# Side-chain preferences of a nanobody against NAD(P)H azoreductase

The target was an NAD(P)H azoreductase from Pseudomonadota, possibly a single domain of the enzyme. The site comprised its N-terminal segment, including a short strand, and a neighboring helical surface. All structures and judgments about binding came from computation, and none was measured.

Target sequence: MIEALDLPATVLRPAYFIQNDLRQKDGLLKAGVYGSPIGKKGVSMVDIRDIGEAAAIELVRRDQAPTPLGRETYSLVGPDSLTGEGIATIWSDALGKTIRYGGDDLVAMEQRTKTMLPAWHALDLRLMFGRYQTEGAVASADDIARLTTLLGRAPRSYAAFAKDAAAQWAKA

Starting nanobody (VHH): EVQLVESGGGLVQAGGSLRLFCAASGFISPDSVAAWLRQAPGKRREWVALIIPLNLAFYADSVKDRFTISRDNAKNTVSLQMNSLKPEDTAIYFCARVTDKKELLWGQGTQVTVSS

Predicted complex (target, then binder):
């Protein structure tokens, strides 16, 4: 996971990527389950396309400034406060069938992850989801407002991503 | 002092392809930010493609699905594959890279001209 992207006088701090949930394809399509233990407090996941656009906008803006601009830090976040149940609802709508949230069981998630990734990586993910469950990672209104101004539009939503992914999977 | 040099530009007919290269004269972290931008006559410089750590690549809407940014860490180069070129793609193309000191380096630019 990228914790920060350093540009000249600009630091971009991305949240958890929406696109990481492409790994959920088989769970969603075959089992009807969203399996990431996001919890109930909310996570403001970011679309990676907004990460790229924010970086490009800042590079051009600072290149074109007549004098050096001051340091800026942007939290690259999405507009949603996504819970496990909320994401399952979004996928139910996008796929046209009932998708259930798989629950908050961090140990079960870690064991499933070990079948695909090294043990240290599975533990890192368990710890990260554990922090999401206990603390959440909800964007502040100020973070969203600053990012909206930078992009010149609202950040991309999870629902839009889910509809696009569902459409792409239907073409397979 | 690290310098960037672009190459691979030229004249090509619409529908054709070109591959641009950006070479660095010294060390730049292989996971650094790199970008391609372009400037058409009488217009402001605009971004075209960006590659960030973990080889995540991003594109302006006008070039999406036609252009591919990539890098070759062994040769210390960044490249831009440009397919299905249109006259609107005519511009001077610039490579940009962010150094370990968080400074933006620019190449001199390479001309791409797409004839109808």
């Amino acid at each position: 996971m990228i914790e920060a992207l350093d540009l000249p006088a600009t630091v971009l701090r991305p949240a958890y990527f929406i696109q990481n949930d492409l790994r959920q394809k088989d769970g969603l399509l075959k089992a009807g389950v969203y399996g990431s233990p996001i919890g109930k407090k909310g996570v403001s996941m970011v679309d990676i396309r907004d990460i790229g656009e924010a970086a490009a906008i800042e590079l051009v803006r600072r290149d074109q400034a007549p004098t050096p601009l001051g340091r800026e830090t942007y939290s690259l976040v999405g507009p949603d406060s996504l819970t496990g149940e909320g994401i399952a609802t979004i996928w139910s709508d996008a796929l046209g069938k009932t998708i259930r949230y798989g629950g908050d069981d961090l140990v079960a998630m870690e064991q499933r992850t070990k079948t695909m990734l090294p043990a240290w990586h599975a533990l890192d993910l368990r710890l990260m989801f554990g922090r999401y469950q206990t603390e959440g990672a909800v964007a502040s209104a100020d973070d969203i407002a600053r990012l909206t101004t930078l992009l010149g539009r609202a950040p991309r939503s999870y629902a839009a991503f889910a509809k696009d992914a569902a459409a792409q999977w239907a073409k397979a | 002092e690290v310098q960037l040099v672009e190459s691979g530009g030229g004249l090509v007919q619409a529908g054709g392809s070109l591959r641009l290269f950006c070479a660095a004269s010294g060390f730049i972290s292989p996971d650094s930010v790199a970008a391609w931008l372009r400037q058409a006559p009488g217009k402001r410089r605009e971004w075209v493609a960006l590659i960030i750590p973990l080889n995540l690549a991003f594109y302006a809407d006008s070039v999406k699905d036609r252009f591919t940014i990539s890098r070759d860490n062994a040769k210390n180069t960044v490249s831009l594959q440009m397919n299905s070129l249109k006259p609107e793609d005519t511009a001077i193309y610039f490579c940009a890279r962010v150094t370990d000191k968080k400074e933006l380096l620019w190449g001199q630019g390479t001309q791409v001209t797409v004839s109808s």

Residues were numbered sequentially along each chain, without an antibody numbering scheme. Initially, the nanobody's CDR1 lay against the target strand, CDR2 and CDR3 each reached both the strand and the helical surface, and framework residues Arg45, Trp47 and Trp106 added helical contacts. Each step made a substitution in the baseline, the best design up to that point, and was judged against it.

## CDR2 and CDR3 around the N-terminal strand

In step 1, Lys102→Trp in CDR3 was computed to be unfavorable. The lysine had rested against target Asp6 and formed a salt bridge with it, whereas the variant could not be placed reliably. The bulky indole may have been hard to accommodate beside the strand.

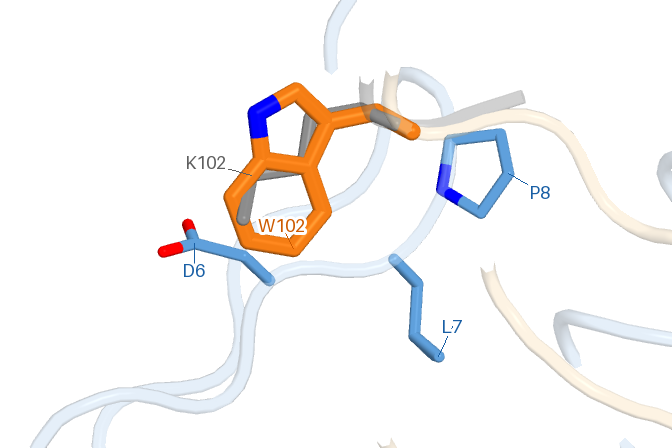
Lys102→Trp is shown near target Asp6, Leu7 and Pro8, with the old side chain gray, the new one orange and target residues blue. Throughout, dashed lines are the polar contacts of just the one model drawn; only those that persist from model to model count as bonds in the text.

Step 2, Ile52→Asn in CDR2, made the nanobody less likely to bind, by the model. Isoleucine had made a nonpolar contact with target Leu5, for which a polar amide was probably a poor partner. The variant's position on the target was uncertain.

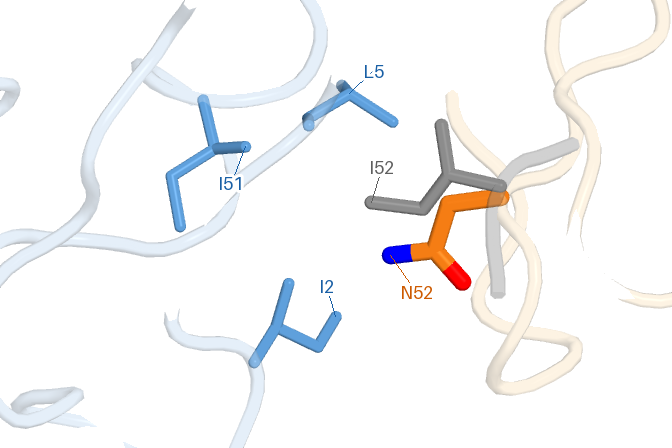
Ile52→Asn is overlaid on the earlier design's pose, with target Ile2, Leu5 and Ile51.

Leu104→Ile in CDR3, step 3, was computed to be about neutral and was not kept. Isoleucine retained leucine's contact with target Leu59 and also reached Pro8 and Asp63, while a few contacts shifted elsewhere. Touching more of the target brought no evident advantage.

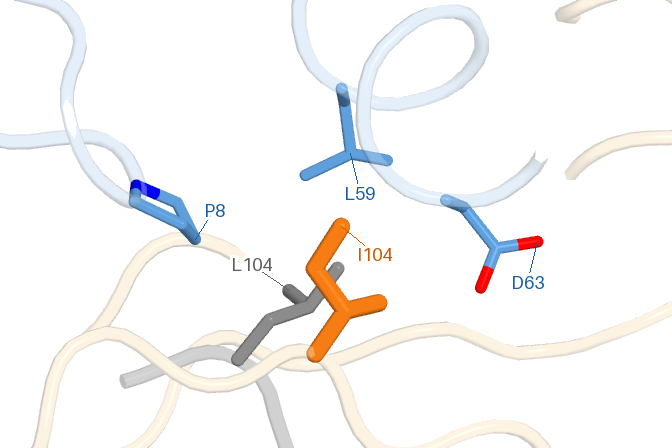
Leu104→Ile is shown with target Pro8, Leu59 and Asp63.

With Asn55→Gly in CDR2, step 4, the model found binding less likely. The asparagine had no persistent target contact and the variant had no dependable pose, so contacts did not explain the result. Glycine may have loosened the loop.

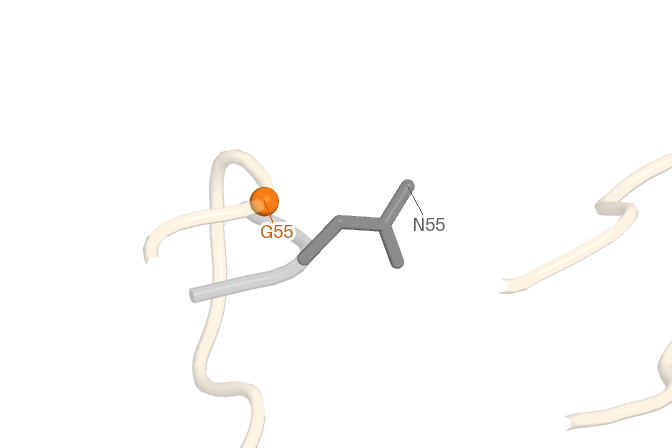
Asn55→Gly is shown with no target residue close enough to be drawn.

## Where the strand and helical surface adjoin

Step 5, Leu50→Ile in CDR2, was computed to be favorable and gave a new baseline. Leucine had touched only target Gly52, while isoleucine also covered Ala55 and Ala56, and binder Trp47 gained contact with target Glu53. Branching nearer the backbone plausibly suited the shallow surface formed by the small glycine and alanines.

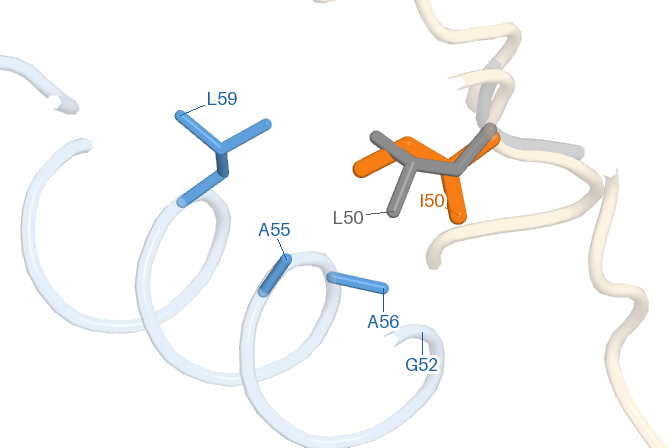
Leu50→Ile is shown with target Gly52, Ala55, Ala56 and Leu59.

In step 6, Lys102→Met in CDR3 lowered the modelled likelihood of binding. In this baseline the lysine still lay against target Asp6, though without the salt bridge, and the methionine variant yielded no trustworthy complex. A long, flexible, uncharged side chain perhaps had little to offer beside the aspartate.

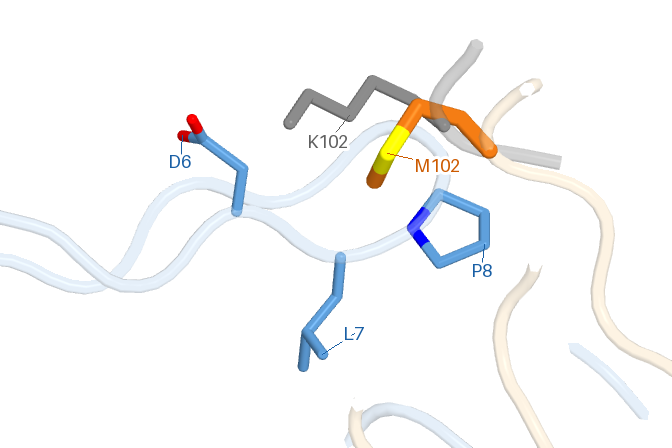
Lys102→Met is shown with target Asp6, Leu7 and Pro8.

Pro53→Ser in CDR2, step 7, was computed to be strongly unfavorable. The proline ring had sat against target Leu5, and no reliable arrangement emerged with serine. The substitution may have cost both a nonpolar contact and a backbone constraint that shaped the loop.

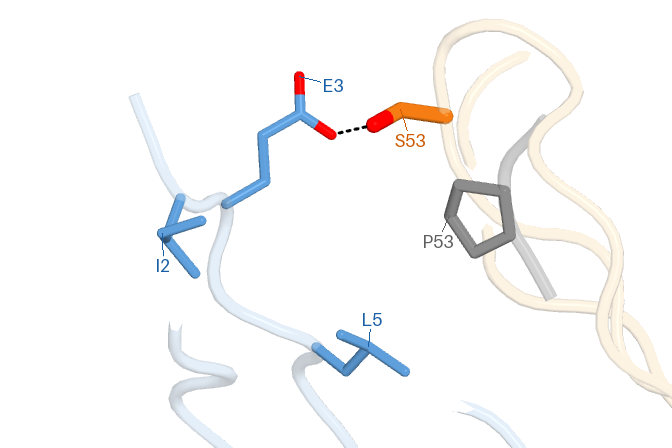
Pro53→Ser is shown with target Ile2, Glu3 and Leu5.

Step 8, Leu104→Phe in CDR3, left the design about as likely to bind, by the model, and was not adopted. The ring kept the contact with target Leu59 and added Pro8. Framework packing shifted, and binder Trp106 lost its hydrogen bond to target Asp63, so gains and losses may have cancelled.

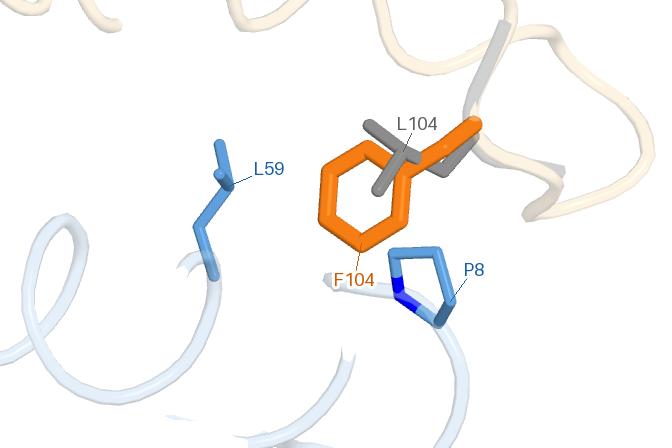
Leu104→Phe is shown with target Pro8 and Leu59.

In step 9, Ile52→Val in CDR2 was computed to be unfavorable. Isoleucine had reached target Ile2 and Leu5 in this baseline, but the shorter valine met only Leu5. Among other shifts, binder Val33 lost target Leu5, and binder Arg45 lost its backbone hydrogen bond with target Gln64. Together with the asparagine result, this suggested that the position needed reach as well as nonpolar character.

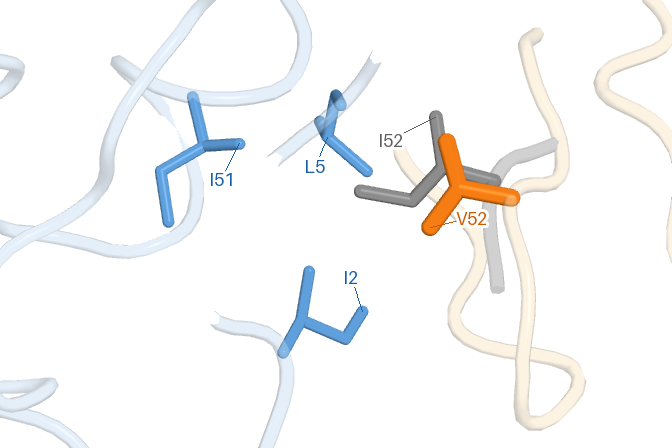
Ile52→Val is shown with target Ile2, Leu5 and Ile51.

## CDR3 at the end of the strand

Glu103→Ile, step 10, made essentially no difference to predicted binding, and the baseline stayed as it was. Both side chains merely grazed target Pro8, which probably explained why exchanging an acid for a hydrocarbon mattered so little.

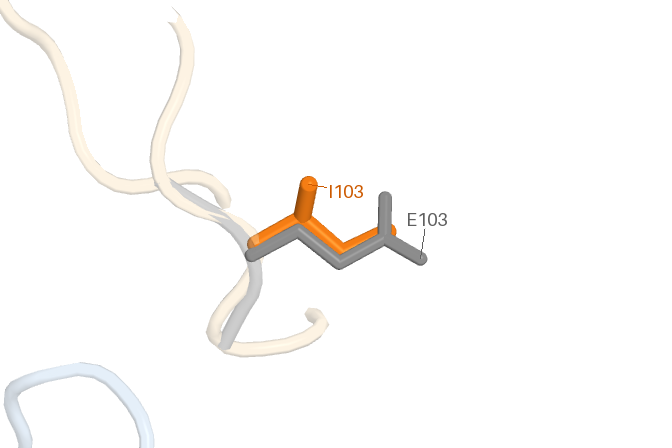
Glu103→Ile is shown with no target residue near enough to be drawn.

In step 11, Lys102→Pro made the nanobody more likely to bind, by the model, and was carried forward alongside Ile50. Where lysine had touched target Asp6, proline settled against Leu7 and Pro8, although binder Val33 lost contact with target Leu5. Unlike tryptophan or methionine, proline offered a compact nonpolar ring that also restricted the backbone, and either feature may have helped.

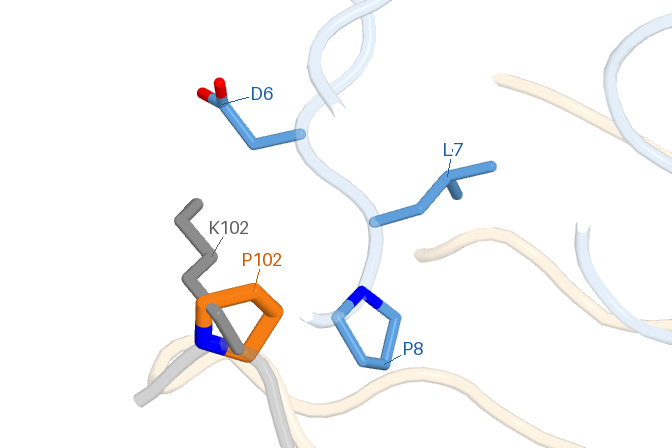
Lys102→Pro is shown with target Asp6, Leu7 and Pro8.

## CDR2 on the helical surface

Step 12, Phe58→Ser, was computed to be strongly favorable and entered the baseline. Phenylalanine had lain across target Ile48, Arg49 and Gly52. Serine kept the Gly52 contact and formed a hydrogen bond to the backbone of Arg49. Binder Val33 also regained target Leu5, and binder Leu54 reached target Met1. A small polar residue may have let the nanobody seat better than the large ring allowed.

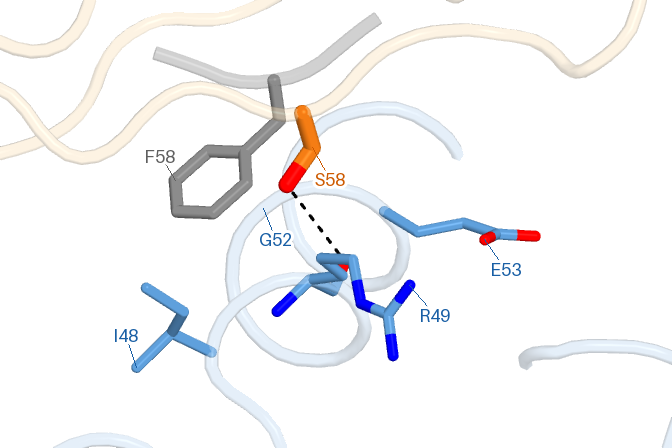
Phe58→Ser is shown with target Ile48, Arg49, Gly52 and Glu53.

After Ser58→Gly in step 13, the design was far less likely to bind, by the model. The hydrogen bond to target Arg49 and the contact with Gly52 disappeared, leaving only a glancing approach to target Ile48. Small size alone therefore seemed insufficient, pointing to a role for the serine hydroxyl.

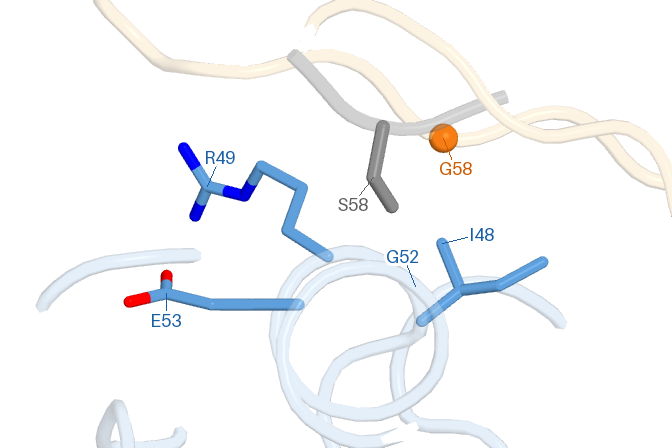
Ser58→Gly is shown with target Ile48, Arg49, Gly52 and Glu53.

## Loop contacts across the site

Pro102→Arg in CDR3, step 14, was computed to be highly unfavorable. Proline by then touched target Asp6, Leu7 and Pro8, whereas arginine met only Asp6, forming a salt bridge. The charge pair apparently could not replace the ring's packing or rigidity.

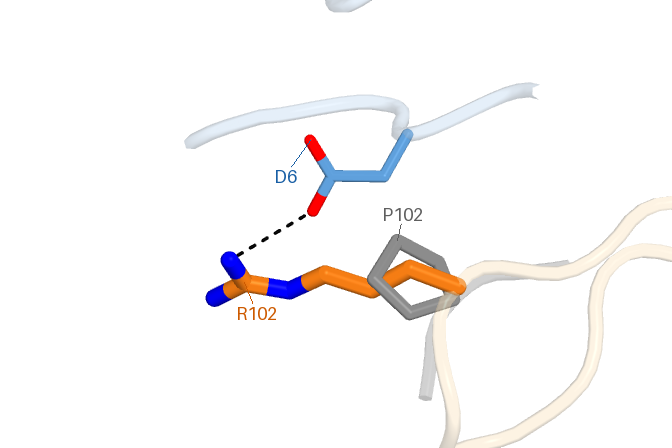
Pro102→Arg is shown with target Asp6, the old binder being laid onto the new pose.

In step 15, Ile50→Tyr in CDR2 sharply reduced the modelled likelihood of binding. Isoleucine had fitted against target Gly52, Ala55 and Ala56, and the tyrosine variant could not be positioned with confidence. So close an approach to the helix probably left no room for an aromatic ring.

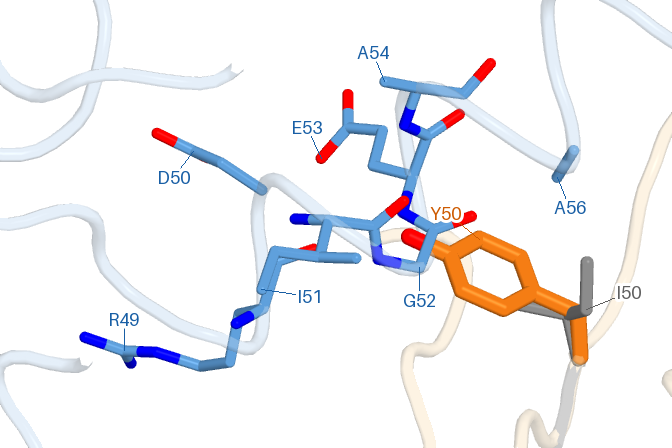
Ile50→Tyr is overlaid on the earlier design's pose, with target residues including Arg49, Gly52, Glu53 and Ala56.

Step 16, Ile52→Gln in CDR2, left the nanobody much less likely to bind, by the model. Isoleucine had bridged target Leu5 and Ile51, while glutamine gave no well-defined complex. As with asparagine, an amide appeared ill suited to this hydrophobic patch.

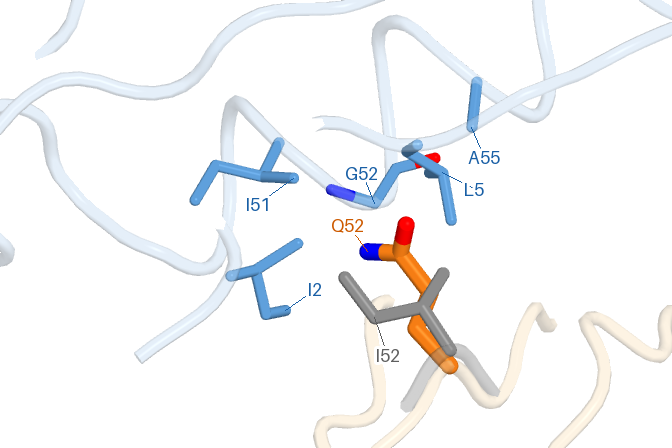
Ile52→Gln is overlaid on the earlier design's pose, with target Ile2, Leu5, Ile51, Gly52 and Ala55.

In step 17, Ser58→Asp in CDR2 was computed to be strongly unfavorable. Aspartate touched target Arg49 and Gly52, but the hydrogen bond went to the backbone of target Glu53 instead of Arg49. Its carboxylate also lay near that of Glu53, making repulsion a plausible cause. Elsewhere, binder Val33 and Val98 lost target Leu5 and Leu59, respectively.

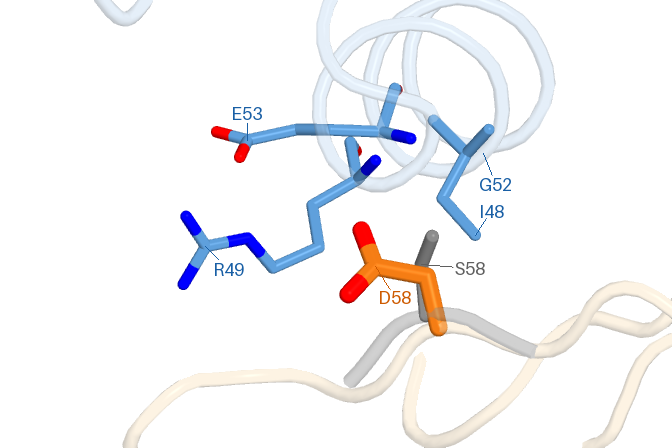
Ser58→Asp is shown with target Ile48, Arg49, Gly52 and Glu53.

## The interface as a whole

The best design carried Leu50→Ile/Phe58→Ser/Lys102→Pro. By the model, it was far more likely to bind than the starting nanobody, and its interface was predicted with confidence.

Final sequence: EVQLVESGGGLVQAGGSLRLFCAASGFISPDSVAAWLRQAPGKRREWVAIIIPLNLASYADSVKDRFTISRDNAKNTVSLQMNSLKPEDTAIYFCARVTDKPELLWGQGTQVTVSS

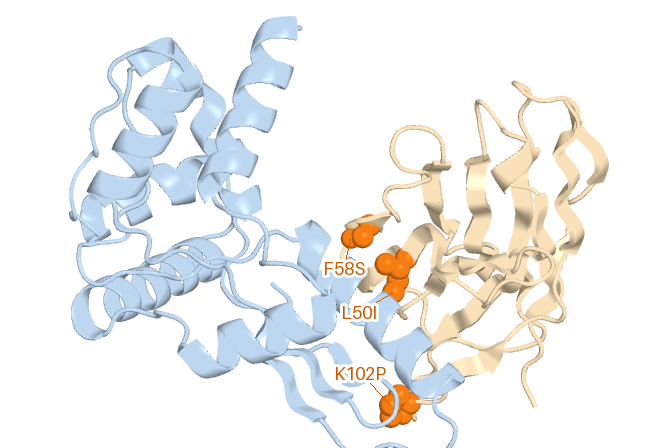
The whole final complex is shown with the target pale blue, the binder pale orange and the side chains that differ from the start as orange spheres.

The predictions favored a compact, largely nonpolar binding surface. In CDR2, this meant Ile50 against the target's glycine and alanine patch, Ile52 and Pro53 against target Leu5, and a small, uncharged hydrogen-bonding residue, Ser58, at the backbone of target Arg49. In CDR3, they preferred Pro102 along target Asp6 to Pro8 over a basic residue. Binder position 104 accepted each hydrophobic residue tried against target Leu59, and position 103 accepted glutamate or isoleucine. Framework Arg45, Trp47 and Trp106 also contacted the helical surface but were never varied.

On the binder, the predictions argued against aromatic bulk at positions 50, 58 and 102, polar or shorter side chains at 52, serine at 53, glycine at 55 or 58, long flexible side chains at 102, and a negative charge at 58, next to target Glu53.